# Side-chain replacements in an antibody Fv against an Lrp/AsnC regulator

The target is an Lrp/AsnC family transcriptional regulator from Paracoccaceae.

Target sequence: MSHCVFVQLRCRPGTAYRVADAIALKEIHSEMYSTSGEYDLLLKLYIPDDADIGRYINEELLDVPEIERSLTTLTFRTF

Starting Fv, with heavy (HC) and light (LC) chains each numbered sequentially: VH: QVQLQQSGPELVRPGVSVKISCKGSGYIFNEEAMHWVKQSHAESLEWIGVIKPWHNRANYNQKFKDKATMTVDISSSTAYLELARLTSEDSAIYYCARKGEHSYQLKYWGQGTLVTVSS VL: DIVMTQTPKFLLVSAGDKVTITCKASQSIYRSLTWYQQKPGQSPKLLIYYASIRAAGVPDRFTGSGYGTDFTFTISTVQAEDLAVYFCQQRRSTTRTFGGGTKVEIK

The predicted pose of the binder on its target:
């Protein structure tokens, strides 16, 4: 079982696609998009129900160089 | 259902190349990366690399960079592994594999392709 | 590359015995460890991921634990159908690496 979580990443200027390539090799996301605005990437993740969400994201995702900021959005229900 | 169907066994002579295939069905082939794994014997699994069909880009285990070439044909939903300048050390079962939908581990595996390099 | 050292290489056990297999990573992989089962003549099957999470349909007798560099896989009461080679795999680095495998045989 897993929870759906969205994570937005802000990357050091000029590095967003390099960061995206590094994340793609991890294969920890179901979807990933480049975005405009304050953040550069939007990820959809499924995190195991038994895992600590904050720890999981920190350990599996946020070790990529050039990530400057992240925003995690928890979800409750799919319509 | 996701299925990965690999080409049949190959018996080849040293020094030539072989190209084996893995046809994916039950999913959108262009949307999922394909991994290749070598099994030299029952207790030896080695990751060869991963290819992303949508970019046609491959990332190789350094050990295999001069031995293996991964390609894809999106129109036929088929991934290929080419092994060059074969030696007896290349004799193995080769698997293609794909990650699960919500898990990050290799969930779907082909049946394996036996490559035998005879002297 | 992250080297995965898996022990033991071989276990001969009786049905009902407890099986314990360990993997040691050459550097921290946090919880990015996966356990596969490969029965004779079959492709590997995912059993456990994120060090301790059972994949769907995997019986409760299979458990995993660990963090950092030291990981343990256990079959609490081994059954005849558990005859297989078991592998750990790390996914921390881009180059995935497997442990050397543990062949489990039933007397």
């Amino acid at each position: 079982m897993s929870h759906c979580v969205f994570v937005q990443l802000r990357c050091r200027p000029g590095t967003a696609y390099r960061v995206a390539d590094a994340i793609a090799l991890k294969e920890i996301h179901s979807e990933m998009y480049s975005t405009s605005g304050e953040y550069d990437l939007l990820l959809k993740l499924y995190i195991p129900d038994d895992a600590d969400i904050g720890r999981y994201i920190n350990e599996e995702l946020l070790d990529v160089p050039e990530i400057e900021r992240s925003l995690t959005t928890l979800t409750f229900r799919t319509f | 259902q996701v299925q990965l169907q690999q080409s049949g066994p190959e018996l080849v002579r040293p020094g030539v190349s072989v190209k084996i295939s893995c046809k994916g069905s039950g999913y959108i082939f262009n949307e999922e990366a394909m991994h290749w794994v070598k099994q030299s014997h029952a207790e030896s699994l080695e990751w060869i690399g991963v290819i992303k069909p949508w970019h046609n880009r491959a990332n190789y285990n350094q050990k295999f960079k001069d031995k293996a070439t991964m390609t894809v044909d999106i129109s036929s939903s088929t991934a290929y592994l080419e092994l060059a300048r074969l030696t007896s050390e290349d004799s193995a079962i080769y698997y293609c594999a794909r990650k699960g939908e919500h898990s990050y581990q290799l969930k779907y595996w082909g049946q394996g392709t036996l490559v035998t390099v005879s002297s | 590359d992250i080297v995965m050292t898996q022990t033991p290489k071989f276990l001969l056990v009786s049905a009902g015995d407890k099986v314990t297999i360990t993997c040691k990573a050459s550097q921290s992989i946090y919880r990015s460890l996966t356990w596969y089962q490969q029965k004779p003549g079959q492709s590997p099957k995912l059993l456990i991921y994120y060090a301790s999470i059972r994949a769907a349909g995997v019986p409760d007798r299979f458990t995993g634990s660990g963090y950092g560099t030291d990981f343990t896989f256990t079959i609490s009461t081994v059954q005849a159908e558990d005859l297989a080679v078991y592998f750990c795999q790390q996914r921390r680095s881009t180059t995935r690496t497997f442990g050397g495998g543990t062949k489990v045989e039933i007397k």

Every structure and every effect on binding described here is computed, not measured.

## 1. HC R57L + HC H102E

In the starting design, HC R57 forms a salt bridge with target D21, and HC H102 rests against target Y46. The variant scores about level with the start, which remains the current lead.

HC L57 finds no steady partner and HC E102 only grazes target M1, S2 and Y46. New contacts elsewhere, including HC K52 against target A24, may offset those losses.

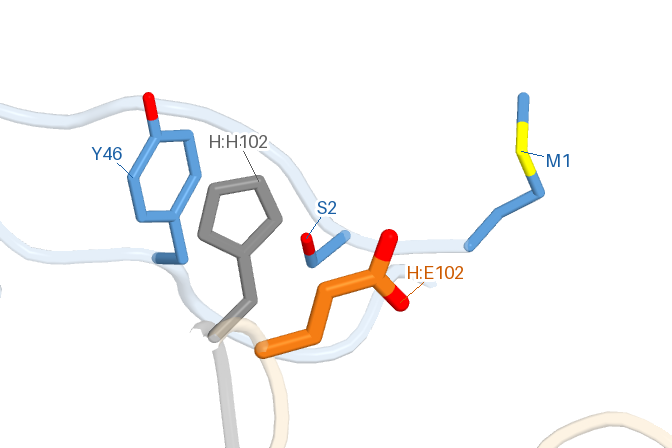
HC H102E near target M1, S2 and Y46, with the old side chain gray, the new one orange and target residues blue. These views use one predicted model apiece and draw its polar contacts as dashes; a bond that most other predictions lack is treated as absent in the text.

## 2. HC N59I + HC H102L + LC Y50E

HC N59 touches target L25, and HC H102 touches target Y46. LC Y50, in CDR-L2, lies against target A51, Y56 and E60 and hydrogen-bonds to E59. The calculation disfavors this combination.

The model cannot place the Fv reliably. A glutamate beside target E59 and E60 is a plausible cause, although the other replacements may contribute.

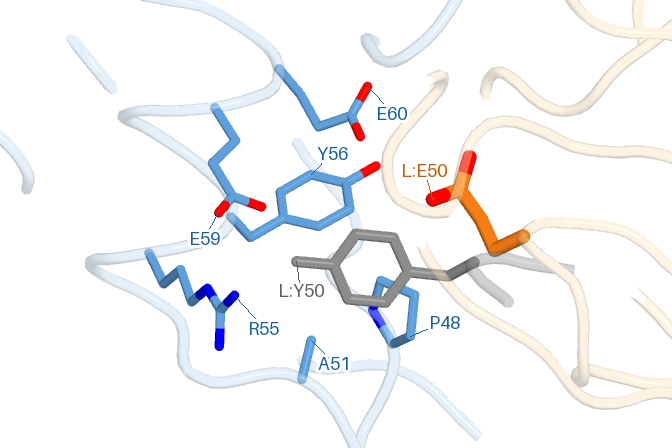
LC Y50E with target A51, Y56, E59 and E60.

## 3. LC Y50D

Here LC Y50 alone is replaced, removing the ring that meets target A51, Y56 and E60. By the model, the variant is far less likely to bind.

No dependable binding geometry emerges. Aspartate is probably too short to cover the same surface, and it brings negative charge to an acidic patch.

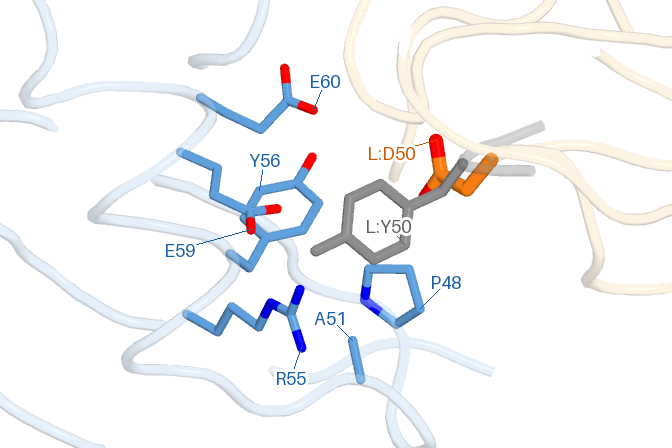
LC Y50D beside target A51, Y56, E59 and E60.

## 4. HC N59Q + HC Y104F + LC Y50I

HC Y104, in CDR-H3, contacts target E27, I28 and Y56 and hydrogen-bonds to the backbone of I28 and Y46. HC N59 sits on target L25, and LC Y50 on the patch around target Y56. The result scores far below the current lead.

The arrangement of the complex becomes uncertain. Phenylalanine lacks a hydroxyl and isoleucine lacks a flat ring, but these effects cannot be separated here.

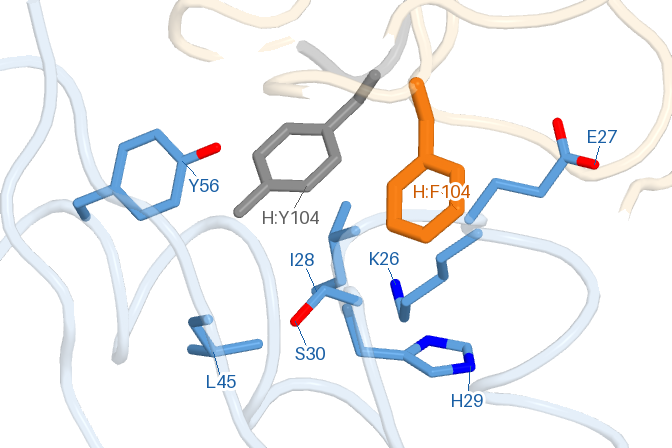
HC Y104F laid onto the earlier design's pose, near target E27, I28, S30 and Y56.

## 5. LC Y50K + LC R96Y

LC R96, in CDR-L3, makes a salt bridge with target E27 and a hydrogen bond to the L25 backbone, while LC Y50 reaches target E59 and E60. Replacing both is computed to be strongly unfavorable.

The model settles on no trustworthy complex. Lysine might seem suited to the nearby glutamates, but any attraction apparently fails to make up for losing the ring and the arginine.

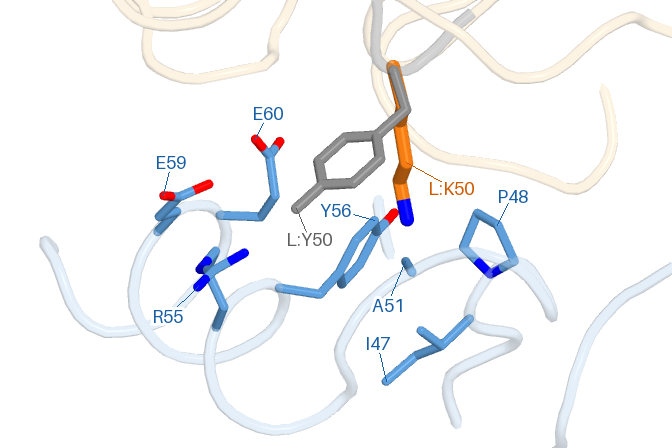
LC Y50K superimposed on the earlier design's pose, with target R55, Y56, E59 and E60.

## 6. LC I53T

LC I53, in CDR-L2, leans against target P48 and D50. The modelled interface improves, and this variant becomes the current lead.

LC T53 keeps the contact with target P48 and adds a hydrogen bond to D50. Threonine probably suits this mixed surface because it offers carbon to the proline and a hydroxyl to the aspartate. Elsewhere, LC Y67 gains a hydrogen bond to target E59, LC R91 gains one to the target E27 backbone, and LC Y50 reaches target P48.

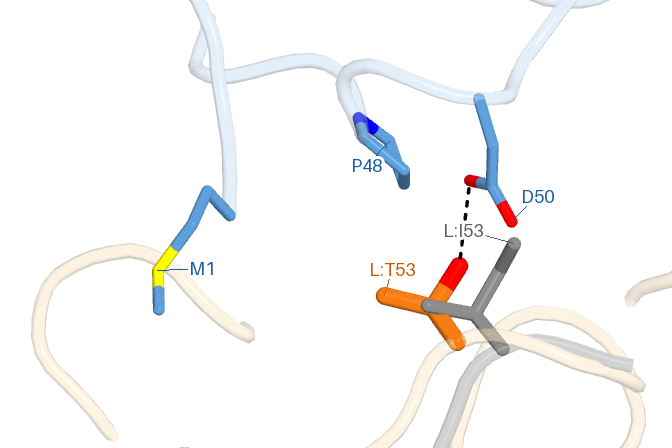
LC I53T next to target P48 and D50.

## 7. HC H102Y + HC Y104L

In the current lead, HC H102 touches target Y46. HC Y104 runs along target E27 through S30 and Y46, making backbone hydrogen bonds. The calculation finds little difference, and the replacements are not kept.

HC Y102 still meets target Y46, and HC L104 sits against target I28 and Y56. Hydrophobic contact may therefore substitute for the hydrogen bonds of HC Y104, at least alongside HC Y102.

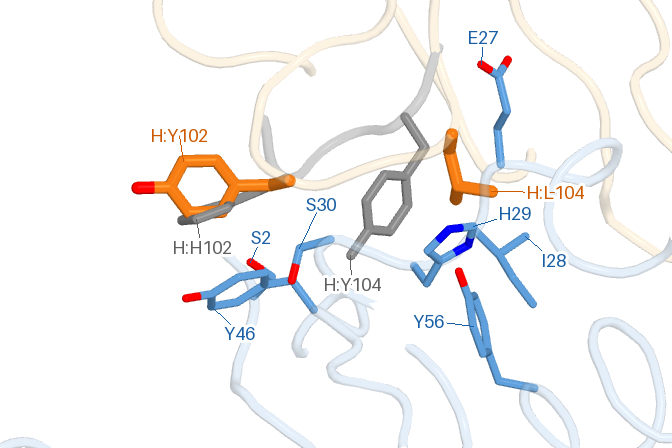
HC H102Y + HC Y104L with target I28, Y46 and Y56.

## 8. LC Y49M

LC Y49 is a framework residue that only brushes target M1 and P48. With methionine here, the design scores below the current lead.

LC M49 has no lasting target contact, and HC H35 stops resting against target E27, although hydrogen bonds appear elsewhere. The contacts do not clearly explain the decline; perhaps the ring supports neighboring loops.

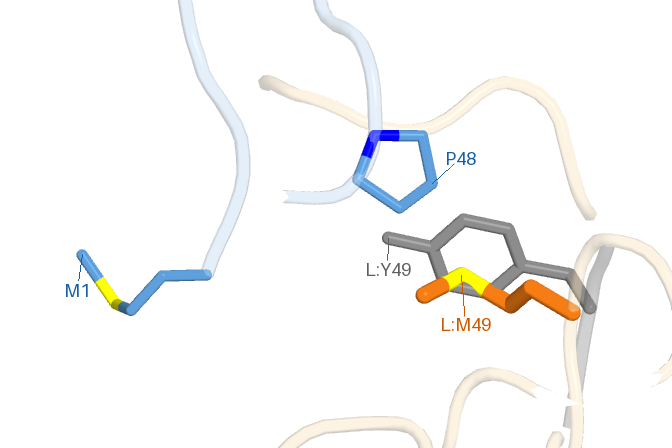
LC Y49M near target M1 and P48.

## 9. LC Y50D

This replacement returns with LC T53 present, where LC Y50 covers target P48, A51, Y56 and E60. It is heavily disfavored by the calculation.

Again the Fv has no reliable placement, suggesting that the nearby threonine cannot compensate for a short acid in place of the ring.

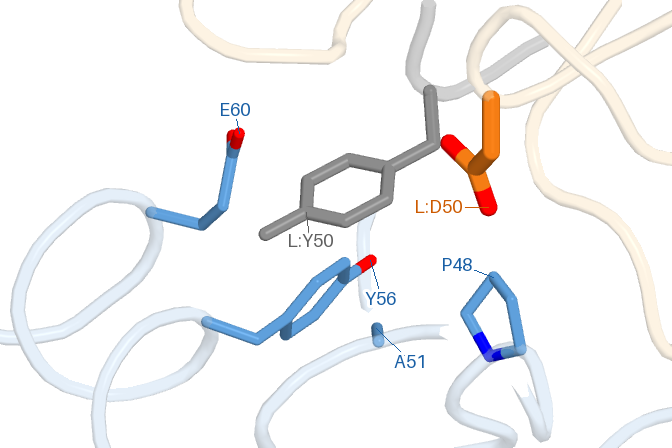
LC Y50D among target P48, A51, Y56 and E60.

## 10. LC R91L + LC R96T

LC R91 hydrogen-bonds to the backbone of target K26 and E27. LC R96 bonds to the target L25 backbone and pairs with E27. The model rates this variant much less likely to bind.

No convincing complex is predicted. The arginines probably provide reach, positive charge and hydrogen-bond donors that leucine and threonine cannot match, though their separate shares are unknown.

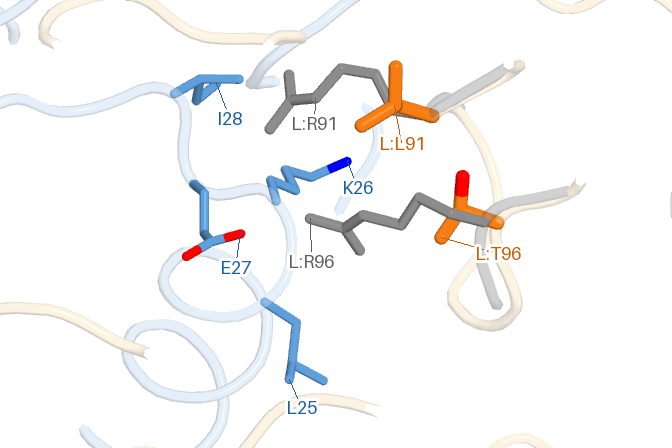
LC R91L + LC R96T laid onto the earlier design's pose, beside target L25, K26 and E27.

## 11. HC H102M + LC S32Y + LC Y50W

LC S32, in CDR-L1, hydrogen-bonds to target E60, which LC Y50 also touches. HC H102 lies against target Y46. Together, the replacements score far below the current lead.

The docking is too uncertain to assign contacts. Two enlarged side chains around target E60 may crowd each other.

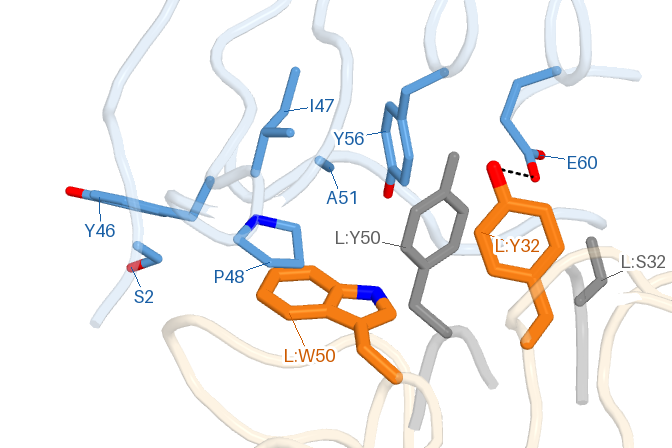
LC S32Y + LC Y50W with target P48, Y56 and E60.

## 12. HC Y104F + LC S32R + LC S52D

HC Y104 bonds to the backbone of target I28, S30 and Y46, LC S32 bonds to target E60, and LC S52 skims target D50. This set is computed to be very unfavorable.

The model offers no dependable geometry. Bulk at LC 32, an acid near target D50 and the missing hydroxyl at HC 104 are all possible causes.

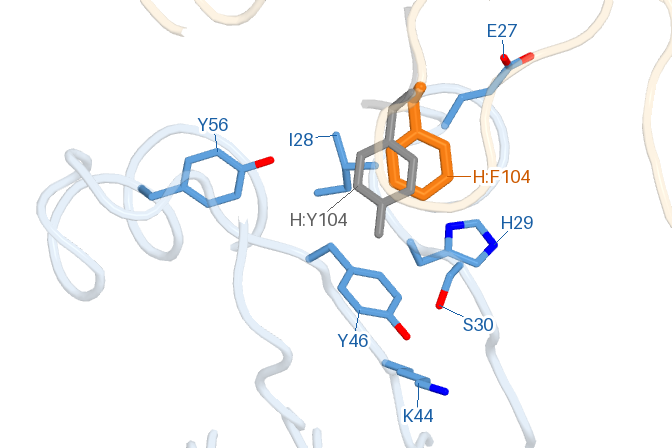
HC Y104F near target I28, S30 and Y46.

## 13. LC Y50M + LC S52Y + LC T53N

All three sit in CDR-L2. LC Y50 covers target P48, A51, Y56 and E60, LC S52 grazes target D50, and LC T53 hydrogen-bonds to that aspartate. The modelled interface deteriorates.

LC M50 retains only target Y56 and E60, LC Y52 adds little, and LC N53 touches target P48 without bonding to D50. CDR-H3 contacts also shift. Thinner coverage by CDR-L2 is a likely explanation.

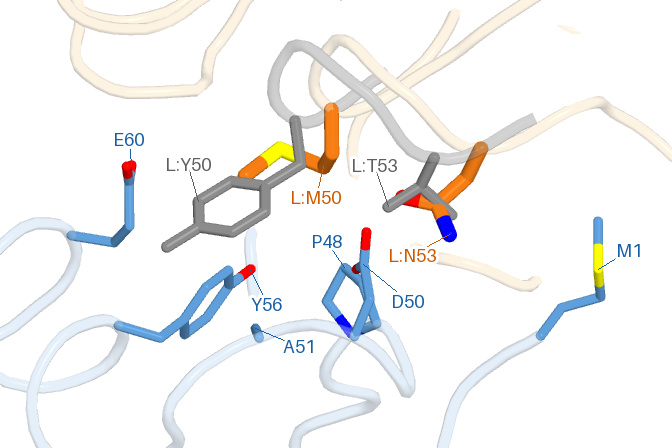
LC Y50M + LC T53N with target P48, D50, Y56 and E60.

## 14. HC K99R + HC E101D

In CDR-H3, HC K99 lies against target E27, while HC E101 makes only glancing contact with target S30 and Y46. The calculation favors the pair, making this the current lead.

HC R99 hydrogen-bonds to the target H29 backbone, HC D101 has no steady partner, and HC Y104 loses its bond to the target I28 backbone. Arginine's longer reach may account for the gain, but shortening the acid could also help.

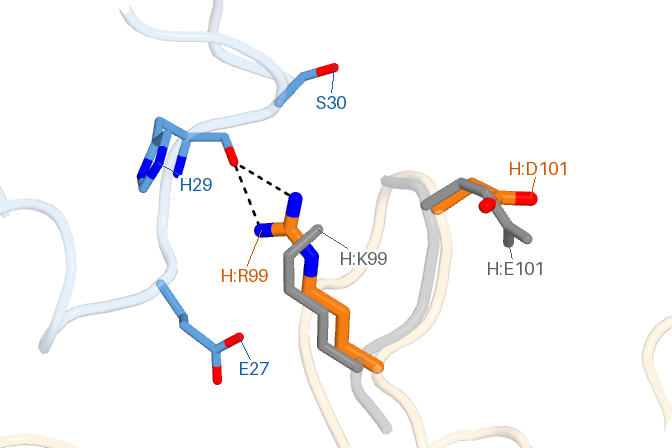
HC K99R + HC E101D beside target E27, H29 and S30.

## 15. HC N59L + LC S32M + LC T53R

HC N59 contacts target L25, while LC S32 and LC T53 hydrogen-bond to target E60 and D50, respectively. This variant is less likely to bind, by the model.

HC L59 still meets target L25, LC M32 rests on target E59 and E60, and LC R53 touches target P48 without forming a salt bridge to D50. Losing the hydroxyl-mediated bonds probably hurts, as may the withdrawal of HC Y104 from target H29 and S30.

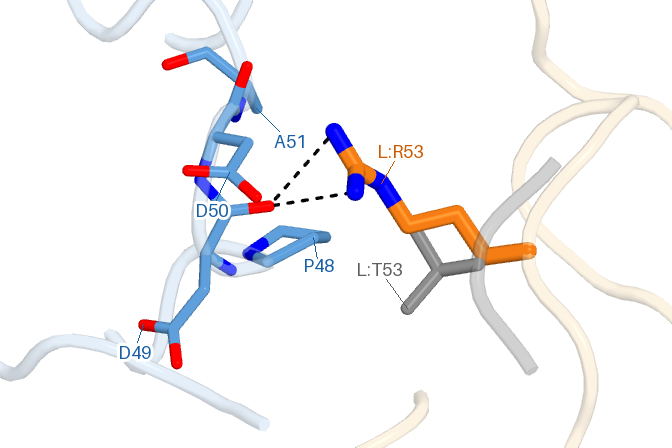
LC T53R near target P48, D49 and D50.

## 16. LC S32H

Only LC S32, the hydrogen-bond partner of target E60, changes here. The modelled interface deteriorates sharply.

LC H32 still bonds to target E60, and LC R91 gains a salt bridge to it. However, LC Y50 loses contact with that glutamate, HC Y104 leaves target S30, and LC R31 approaches the like-charged target R55. The larger side chain seems to disturb its surroundings even while preserving the hydrogen bond.

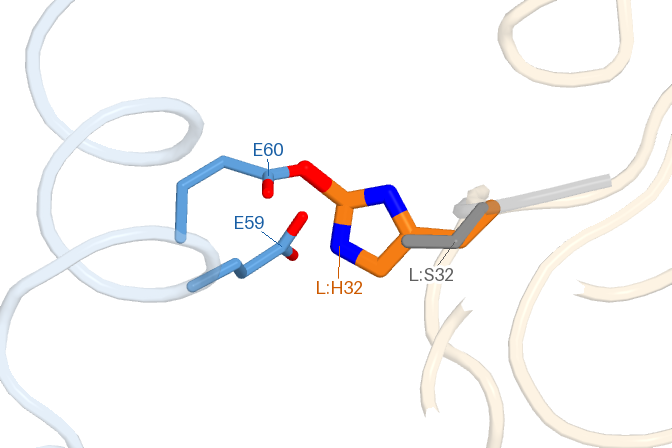
LC S32H with target E59 and E60.

## 17. HC W54Y + HC H55N + HC R57L

In CDR-H2, HC W54 and HC H55 have no persistent target contacts, and HC R57 pairs with target D21. The variant scores above the current lead and takes its place.

HC L57 now lies against target D21 and L25, HC N55 grazes target D21, and HC Y54 still lacks a steady partner. HC K52 reaches target A24 and HC R99 gains a salt bridge to target E27, though HC E32 also nears that acid. HC Y104 eases off target Y46, and LC T94 leaves target L25.

A closer fit to the target helix may explain the gain. Since HC R57L also appears in the neutral variant 1, its value may depend on the accompanying replacements.

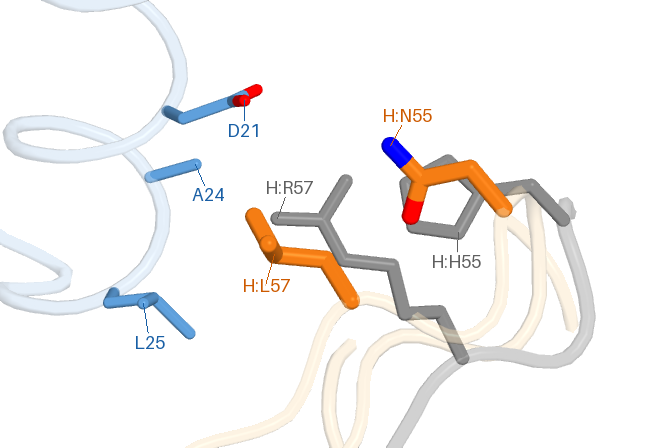
HC H55N + HC R57L beside target D21, A24 and L25.

## 18. HC L57Q + LC R91Y + LC R96K

HC L57 contacts target D21 and L25. LC R91 and LC R96 form salt bridges to target E60 and E27, respectively, and hydrogen-bond to the backbone around target K26. The combination is computed to be unfavorable and is dropped.

HC Q57 loses steady contact, LC Y91 only brushes target E60, and LC K96 only brushes target L25. Lysine keeps the charge but not the salt bridge, hinting that arginine's shape matters too.

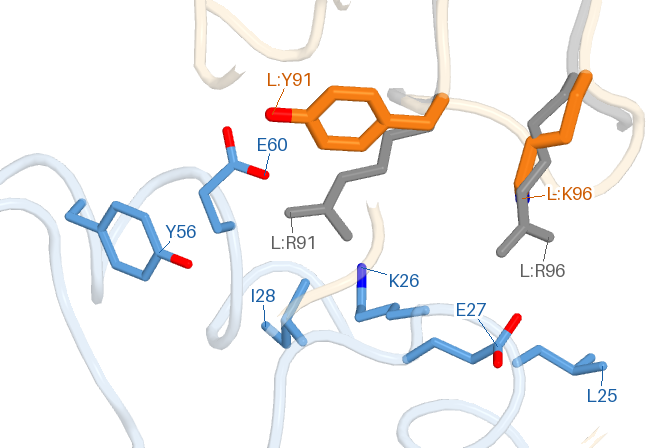
LC R91Y + LC R96K with target L25, K26, E27 and E60.

## What the predictions favor

The best design is variant 17, which scores far above the start. It carries HC W54Y + HC H55N + HC R57L + HC K99R + HC E101D + LC I53T, and its interface is modelled with confidence.

Final sequence: VH: QVQLQQSGPELVRPGVSVKISCKGSGYIFNEEAMHWVKQSHAESLEWIGVIKPYNNLANYNQKFKDKATMTVDISSSTAYLELARLTSEDSAIYYCARRGDHSYQLKYWGQGTLVTVSS VL: DIVMTQTPKFLLVSAGDKVTITCKASQSIYRSLTWYQQKPGQSPKLLIYYASTRAAGVPDRFTGSGYGTDFTFTISTVQAEDLAVYFCQQRRSTTRTFGGGTKVEIK

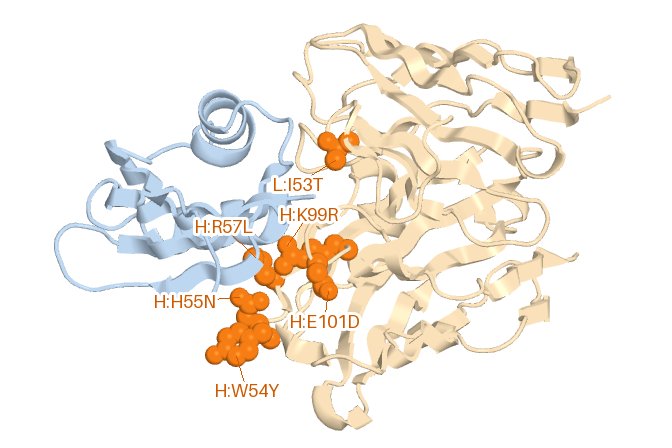
The final complex, with the target pale blue, the binder pale orange and side chains that differ from the start as orange spheres.

The predictions favor arginines at HC 99, LC 91 and LC 96, where they can pair with target E27 or E60 while donating hydrogen bonds to the backbone between target L25 and H29. HC H35 also engages target E27, and LC R92 pairs with target D63, though neither is varied here.

For surface contact, the model prefers tyrosine at LC 50, spanning target P48, A51, Y56 and E60, with another tyrosine at LC 49. HC Y104 lines target E27 through S30, although leucine is tolerated alongside HC Y102. Leucine at HC 57 suits the helix around target L25 within the revised CDR-H2. Small hydroxyl side chains are favored opposite two acids: serine at LC 32 for target E60, and threonine at LC 53 for target D50.

The calculations argue against enlarging LC 32, placing an acid at LC 50, trading the LC 49 ring for methionine, or replacing LC R91 and LC R96 together.